# Editing a nanobody against Ribonuclease P

The target was Ribonuclease P from Thiomonas.

Target sequence: MNIEMLRQPDAFAALFAARYFQQAEFRLHYRAAPAEWLQGDAAPRCCWLGLVIPKKFCKAAVRRNLIKRVMRQALRELHLPEFAQMQAPVLMLRLTRKLPTDFRSARSPALLAYVQQAVNALLKAWIERTVILAERGSA

Starting nanobody, numbered sequentially along the chain: EVKLVESGGGLVQPGGSLRLSCAASGSDFSLKTMGWYRQTPGKQRDLVADIFSNGKTYYGDSVKGRFTISRDNTKNTVYLQMNSLKPEDTAVYYCYGVDSGYDPYWGQGTQVTVSS

Co-folded model of the target and the binder:
Amino acid sequence: MNIEMLRQPDAFAALFAARYFQQAEFRLHYRAAPAEWLQGDAAPRCCWLGLVIPKKFCKAAVRRNLIKRVMRQALRELHLPEFAQMQAPVLMLRLTRKLPTDFRSARSPALLAYVQQAVNALLKAWIERTVILAERGSA
Amino acid sequence: EVKLVESGGGLVQPGGSLRLSCAASGSDFSLKTMGWYRQTPGKQRDLVADIFSNGKTYYGDSVKGRFTISRDNTKNTVYLQMNSLKPEDTAVYYCYGVDSGYDPYWGQGTQVTVSS
């Protein structure tokens, strides 16, 4: 899946109002890309992604960057047959509170597994919503 | 502390028009984006339109060509001109805005009913 990073501050801001799923400390906001974004080469296979790891919830820059990498890779590995028939999604993955204090090292393998599990659950919930909406549109 | 107040909803016949307004009460802040969602009973809210601080506009597929969003950045007010209304447009319309700190704000909603 081709991933384009959100760069416009207003486009980023609009996602904070969008519908979301919550899993543990993580939130996934989602909406369809405006038609104006679908013009050009990246149109229907593009996914627009925003990542938000506030310093107040995760002070170590190394840890924030590691979490962002896990988030991006989980999305990149996602394969959906129905995805090619949908409007290109705009997604934002956020950390919404401090992680459990059990993770003392910024690069802990346990932290990576924790984040991966939560992010995968969010992506699964979003996929299931997308499939349900496609089925209702077919019926 | 930021409050969004919608106005202009009501009952209208199919083919009619309404204009919604949403004013942010609160001085000294700027909203990066403002817009409208709508919700019918038993369904999730749907994007109607949004408008960025630079004036770029975006519309849901079901309203494109019929609705026009605009904003007055000096008043932190957004407007939705709704033309050629259909029964399917019946919903509660919610104004939203997102400030420079990325905090979202919602109005209380205004009912729009399109019926013969």

All structures and binding outcomes here are computed predictions, with no measurements behind them.

## The CDR loops and their aromatic side chains

Trial 1 made the edits Y58→L + Y96→W, and predicted binding was greatly reduced. In the starting nanobody, Y58 in CDR2 lay against target P34, E36 and W37 and hydrogen-bonded to W37, while Y96 in CDR3 touched target A17. The variant could not be placed reliably on the target. Losing the ring at 58 or enlarging the one at 96 could each have spoiled the fit, and the starting sequence remained the working design.

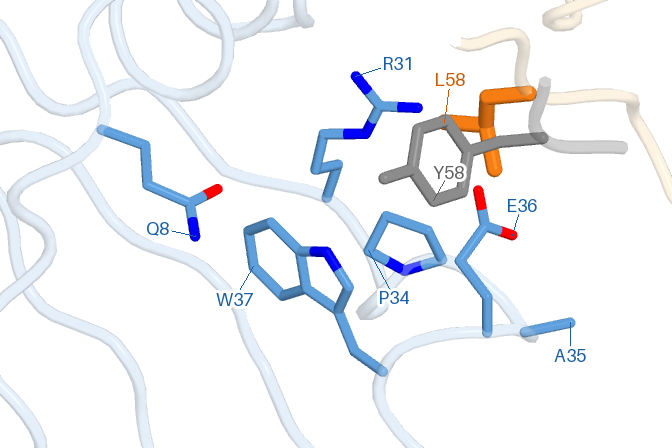
Y58→L near target P34, E36 and W37, with the old side chain in gray, the new one in orange and target residues in blue. Only one of the repeated predictions is pictured each time, with dashes for its possible hydrogen bonds; a bond that most other predictions lack is treated as absent in the text.

Trial 2, T33→S + F52→I, gave a much poorer predicted binder. T33 in CDR1 had rested on target A14, and F52 in CDR2 had covered D10 and A11 of the same target helix. No dependable model of the new complex emerged. Serine lacks threonine's methyl group and isoleucine lacks a flat ring, so either edit may have left the helix less well covered.

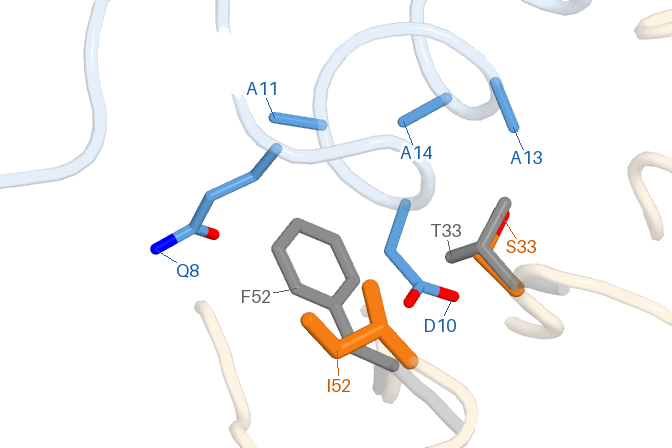
T33→S + F52→I overlaid on the earlier design's pose, beside target D10, A11 and A14.

In trial 3, F52→H alone sharply reduced predicted binding. Where the histidine would sit was uncertain. It is smaller and more polar than phenylalanine, which suggests that the surface at target D10 and A11 suited a larger, more hydrophobic ring.

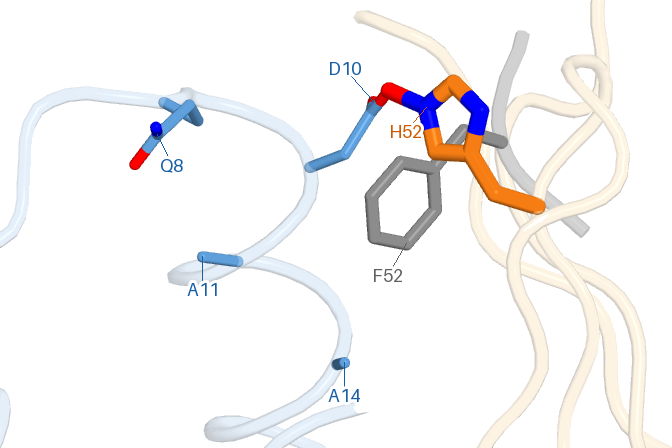
F52→H beside target D10, A11 and A14.

Trial 4 combined D50→Y + V98→A and was a far poorer predicted binder. D50 in CDR2 had formed a salt bridge with R31 on a target strand, and V98 in CDR3 had touched target A13. The variant had no trustworthy bound structure. Tyrosine cannot supply the charge for that bridge and alanine offers less surface than valine, but the two possible costs could not be separated.

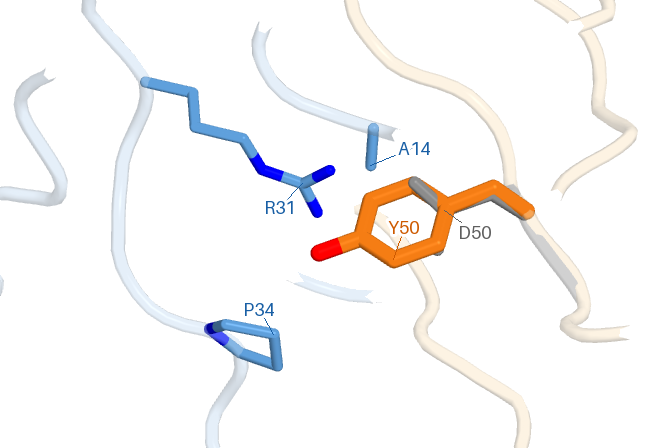
D50→Y overlaid on the earlier design's pose, near target A14, R31 and P34.

## Along the target helix from P9 to A17

With F52→Y + P104→V in trial 5, predicted binding was improved. Y52 still covered target D10 and A11, and V104 in CDR3 met target F16 and A17 as the proline had. Binder K32 also gained a contact with target P9. Tyrosine preserves the six-membered ring, and valine stays hydrophobic while freeing the backbone from proline's constraint. Either might have helped, and both edits entered the working design.

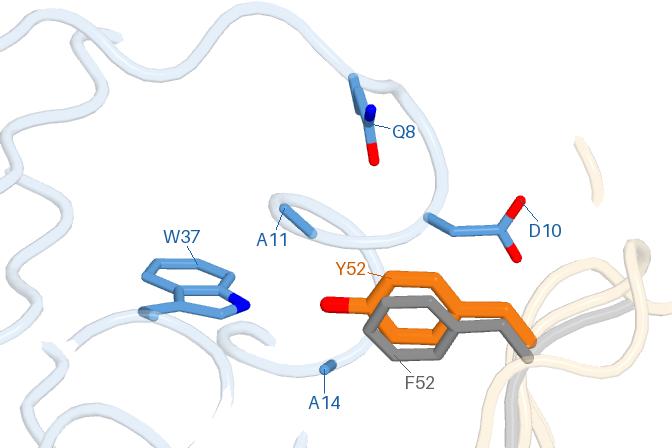
F52→Y with target D10, A11, A14 and W37.

Trial 6 introduced Y102→E in CDR3 and produced a better predicted binder. The tyrosine had touched target F12, A13 and F16, whereas the glutamate reached only F16. Elsewhere, binder Y37 gained a hydrogen bond to target R31, binder L47 came against that same arginine, and binder Y59 formed a backbone-to-backbone hydrogen bond with target A35. In exchange, binder K32 lost its contacts with target P9 and A13, and a backbone hydrogen bond from binder R45 to target R19 disappeared.

Removing the bulky ring may have let the nanobody settle differently, closer to target R31 and A35. E102 was carried forward.

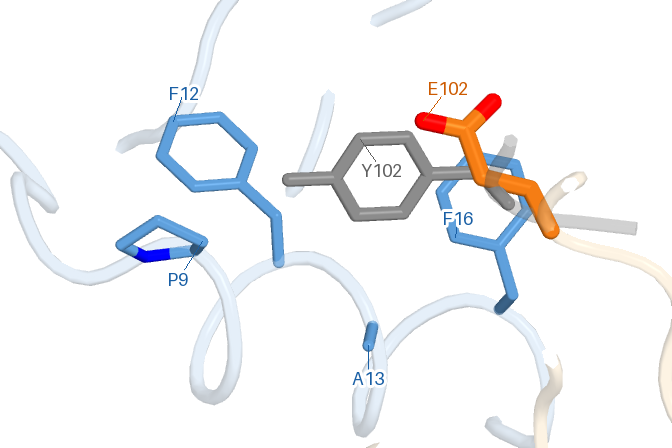
Y102→E near target F12, A13 and F16.

Trial 7, S53→R in CDR2, left predicted binding greatly reduced. The serine had hydrogen-bonded to target D10 through both its backbone and its side chain, but the arginine only grazed it. Binder Y52 also lost target A11, although binder Q44 gained a hydrogen bond to target Y30. An arginine beside an aspartate can look attractive, yet this site probably needed a short side chain that could bond at close range.

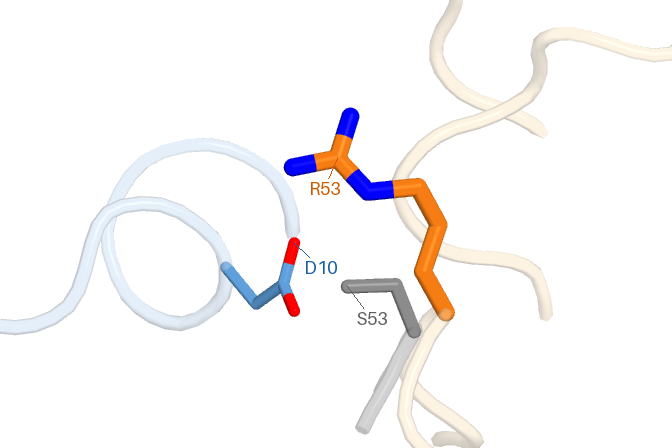
S53→R beside target D10.

## The target's P34 to W37 patch and the helix face

Trial 8 paired Y58→R + Y59→F, making a much poorer predicted binder. In the working design, Y58 lay across target P34, E36 and W37, and Y59 used its backbone to hydrogen-bond with target A35 and E36. The variant's placement was too uncertain to read contacts from. Phenylalanine could in principle keep those backbone bonds, so suspicion falls more on the flexible, charged arginine, though it was not tested alone.

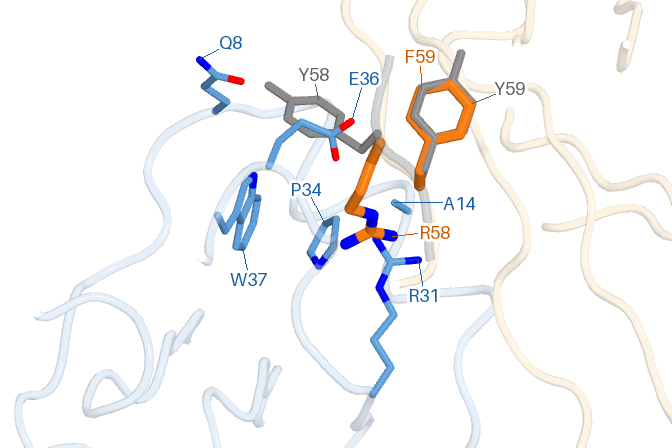
Y58→R + Y59→F overlaid on the earlier design's pose, near target P34, E36 and W37.

Predicted binding was also strongly reduced by T33→V + V104→A in trial 9. T33 had touched target A14 and hydrogen-bonded to both the backbone and side chain of target D10. Valine, which has no hydroxyl, touched target A13 instead. At binder position 104, alanine kept target A17 but no longer reached F16.

Binder Y52 gained a hydrogen bond to the target D10 backbone while losing A11, and binder S53 lost a hydrogen bond to D10. Contacts had thinned at both ends of the helix, so either edit could have been responsible.

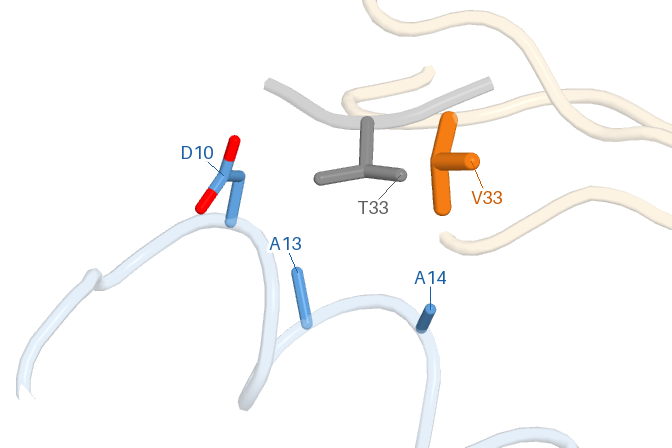
T33→V beside target D10, A13 and A14.

Trial 10 tested Y58→F, and the result was a poorer predicted binder. The ring still met target P34, E36 and W37, and binder Y37 gained a contact with target A17, so the contacts did not explain the decline. Y58 had hydrogen-bonded to target W37 in the starting model, which hints at a use for its hydroxyl, but that bond was absent from the working design.

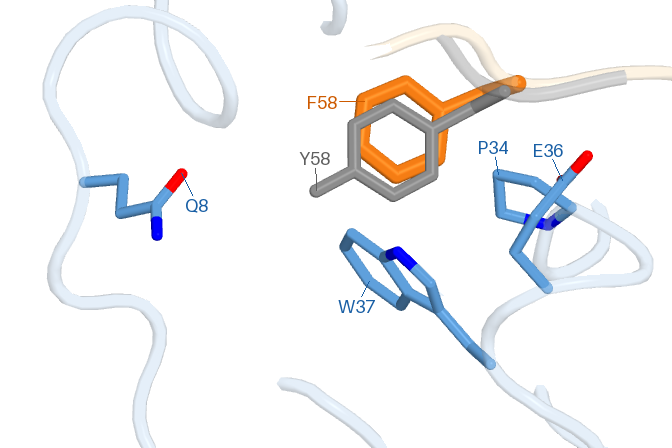
Y58→F against target P34, E36 and W37.

## Around the salt bridge to target R31

Trial 11, T33→V + D50→E, improved predicted binding. V33 gave up threonine's hydrogen bonds but stayed against target D10 and A14. E50 kept the salt bridge to target R31, while binder L47 lost its contact with that arginine. Glutamate's extra methylene may have allowed a more comfortable bridge, though neither edit was isolated. Both joined the working design.

Valine was therefore acceptable at 33 in this setting. The loss in trial 9 may have come from A104, or from pairing V33 with the shorter D50.

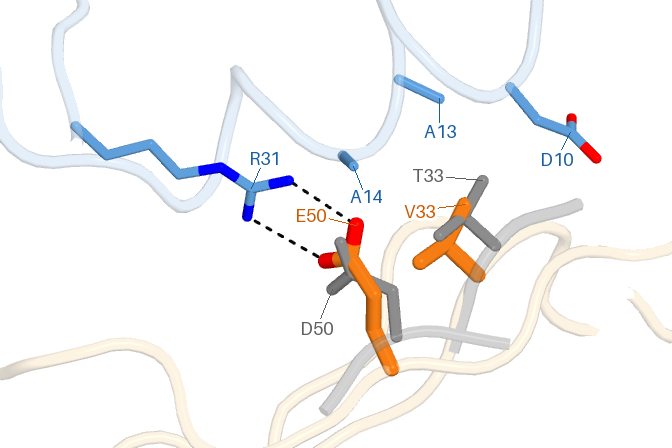
T33→V + D50→E with target D10, A13, A14 and R31.

In trial 12, E50→L made the nanobody a far poorer predicted binder. Leucine is close to glutamate in size but cannot form a salt bridge with target R31, and no reliable bound arrangement was found. As a single edit, this was the clearest sign that position 50 needed its negative charge.

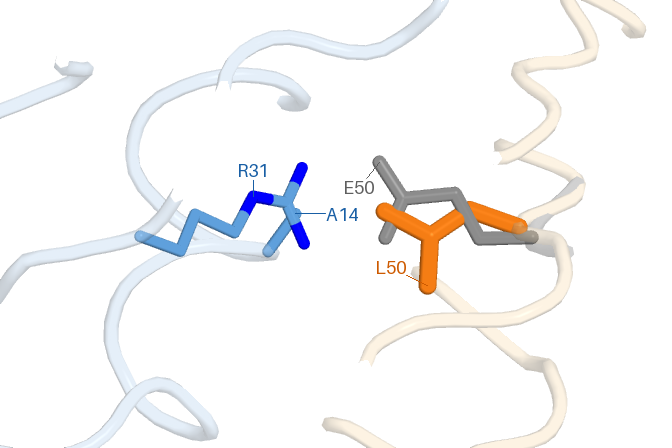
E50→L overlaid on the earlier design's pose, beside target A14 and R31.

Trial 13 brought together E50→D + Y58→F, and predicted binding was much reduced. D50 still bridged to target R31, and F58 still covered target P34, E36 and W37. Farther away, binder S53 lost both hydrogen bonds to target D10, while binder K32 gained a contact with target A13. The drop was larger than for Y58→F alone in the earlier working design. One reading is that the shorter acid held its bridge at the expense of the fit elsewhere.

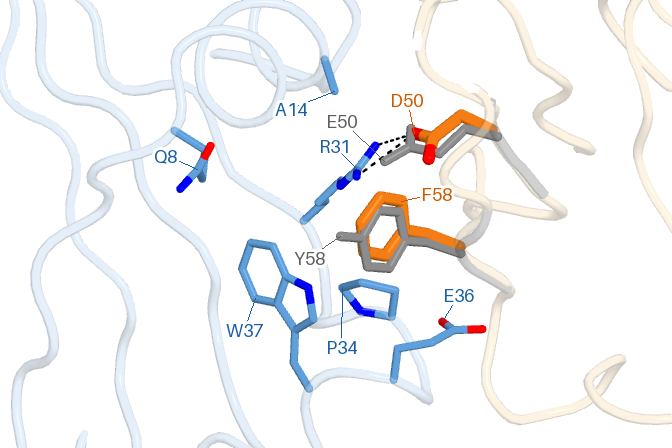
E50→D + Y58→F near target R31, P34, E36 and W37.

V33→I + E50→D, in trial 14, yielded a much poorer predicted binder. V33 had fitted against target D10 and A14 and E50 had paired with target R31, but the model was too uncertain to show what their replacements did. Isoleucine may have crowded the helix. The shorter acid may also have mattered, since every variant combining D50 with a hydrophobic residue at 33 had fared badly.

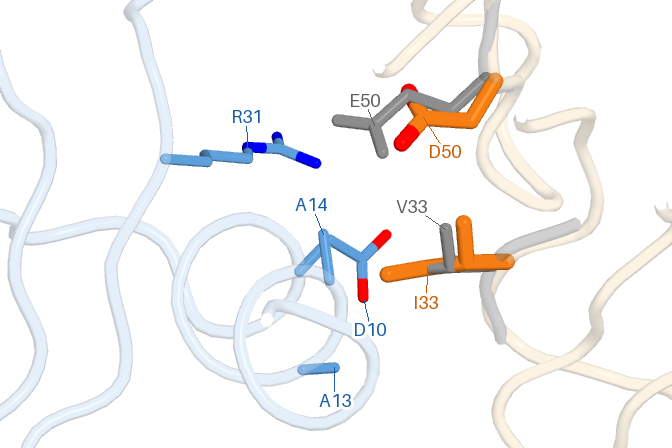
V33→I + E50→D overlaid on the earlier design's pose, with target D10, A14 and R31.

## The helix at target A11 and F16

Trial 15 made the edits Y52→L + V104→I, which greatly reduced predicted binding. Y52 had covered target D10 and A11, and V104 had met target F16 and A17. The variant found no convincing position on the target. Losing the six-membered ring at 52 fits the pattern of trials 2 and 3, although added bulk at 104 could have contributed.

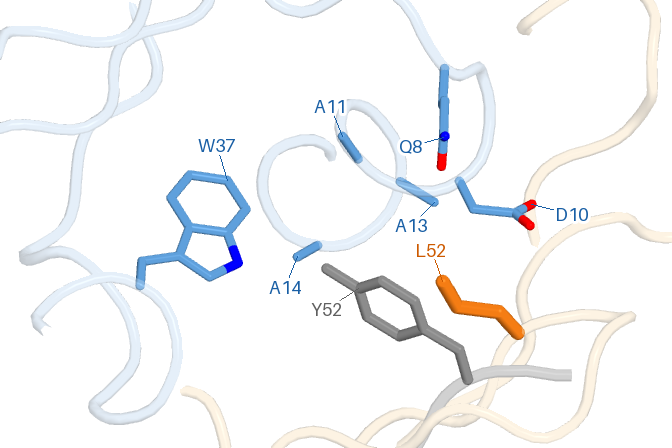
Y52→L near target D10, A11, A14 and W37.

After E102→Q in trial 16, predicted binding was essentially unchanged. Glutamine touched target F16 as glutamate had, and binder V33 added a contact with target A13. The gain in trial 6 thus probably owed more to replacing tyrosine with a slimmer polar side chain than to adding a charge. The working design kept E102.

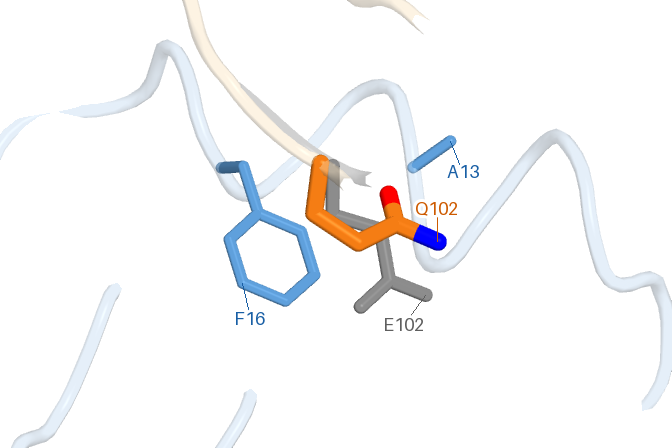
E102→Q beside target A13 and F16.

## The whole interface

The best design came from trial 11. It carried T33→V + D50→E + F52→Y + Y102→E + P104→V and was a far better predicted binder than the starting nanobody, with a confidently modelled interface.

Final sequence: EVKLVESGGGLVQPGGSLRLSCAASGSDFSLKVMGWYRQTPGKQRDLVAEIYSNGKTYYGDSVKGRFTISRDNTKNTVYLQMNSLKPEDTAVYYCYGVDSGEDVYWGQGTQVTVSS

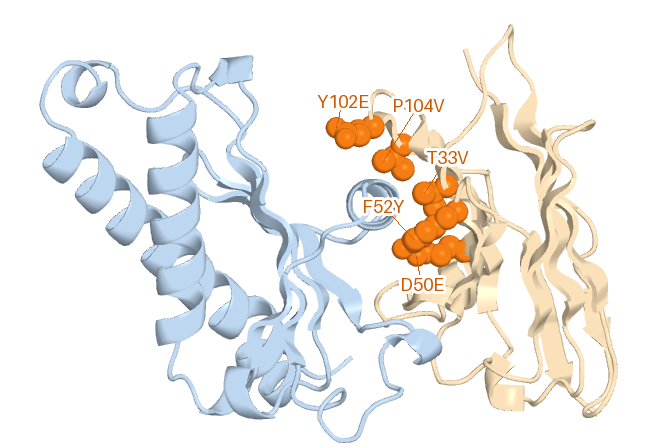
The final complex, with the target in pale blue, the binder in pale orange and side chains that differ from the start as orange spheres.

Along the target helix, the predictions favored close-fitting, mostly hydrophobic side chains. Binder Y52 covered target D10 and A11, and the compact V33 met D10 and A14. Binder V98 touched target A13, V104 spanned target F16 and A17, and Y96 and W106 also lay against A17. Target D10 had polar partners as well, taking hydrogen bonds from binder S53 and a salt bridge from binder K32. At binder position 102, glutamate and glutamine served about equally.

Beyond the helix, the predictions favored an acid at binder position 50 facing target R31, preferably glutamate when 33 was valine, and a tyrosine at 58 across target P34, E36 and W37. The backbone of binder Y59 bonded to target A35 and E36. Framework residues took part too, though they were never edited: binder Y37 met target R31, Q44 met target R19, L47 met target P34, and K64 formed a salt bridge with target E36.

The single edits argue against leucine at binder position 50, histidine at 52, arginine at 53 and even the loss of the hydroxyl at 58. Paired edits also warn, less directly, against non-aromatic residues at 52 or 58 and against shrinking or enlarging the valines at 33 and 104. Overall, the predictions favored two tyrosines at 52 and 58, an acid reaching target R31, and short side chains where the nanobody came closest to the helix.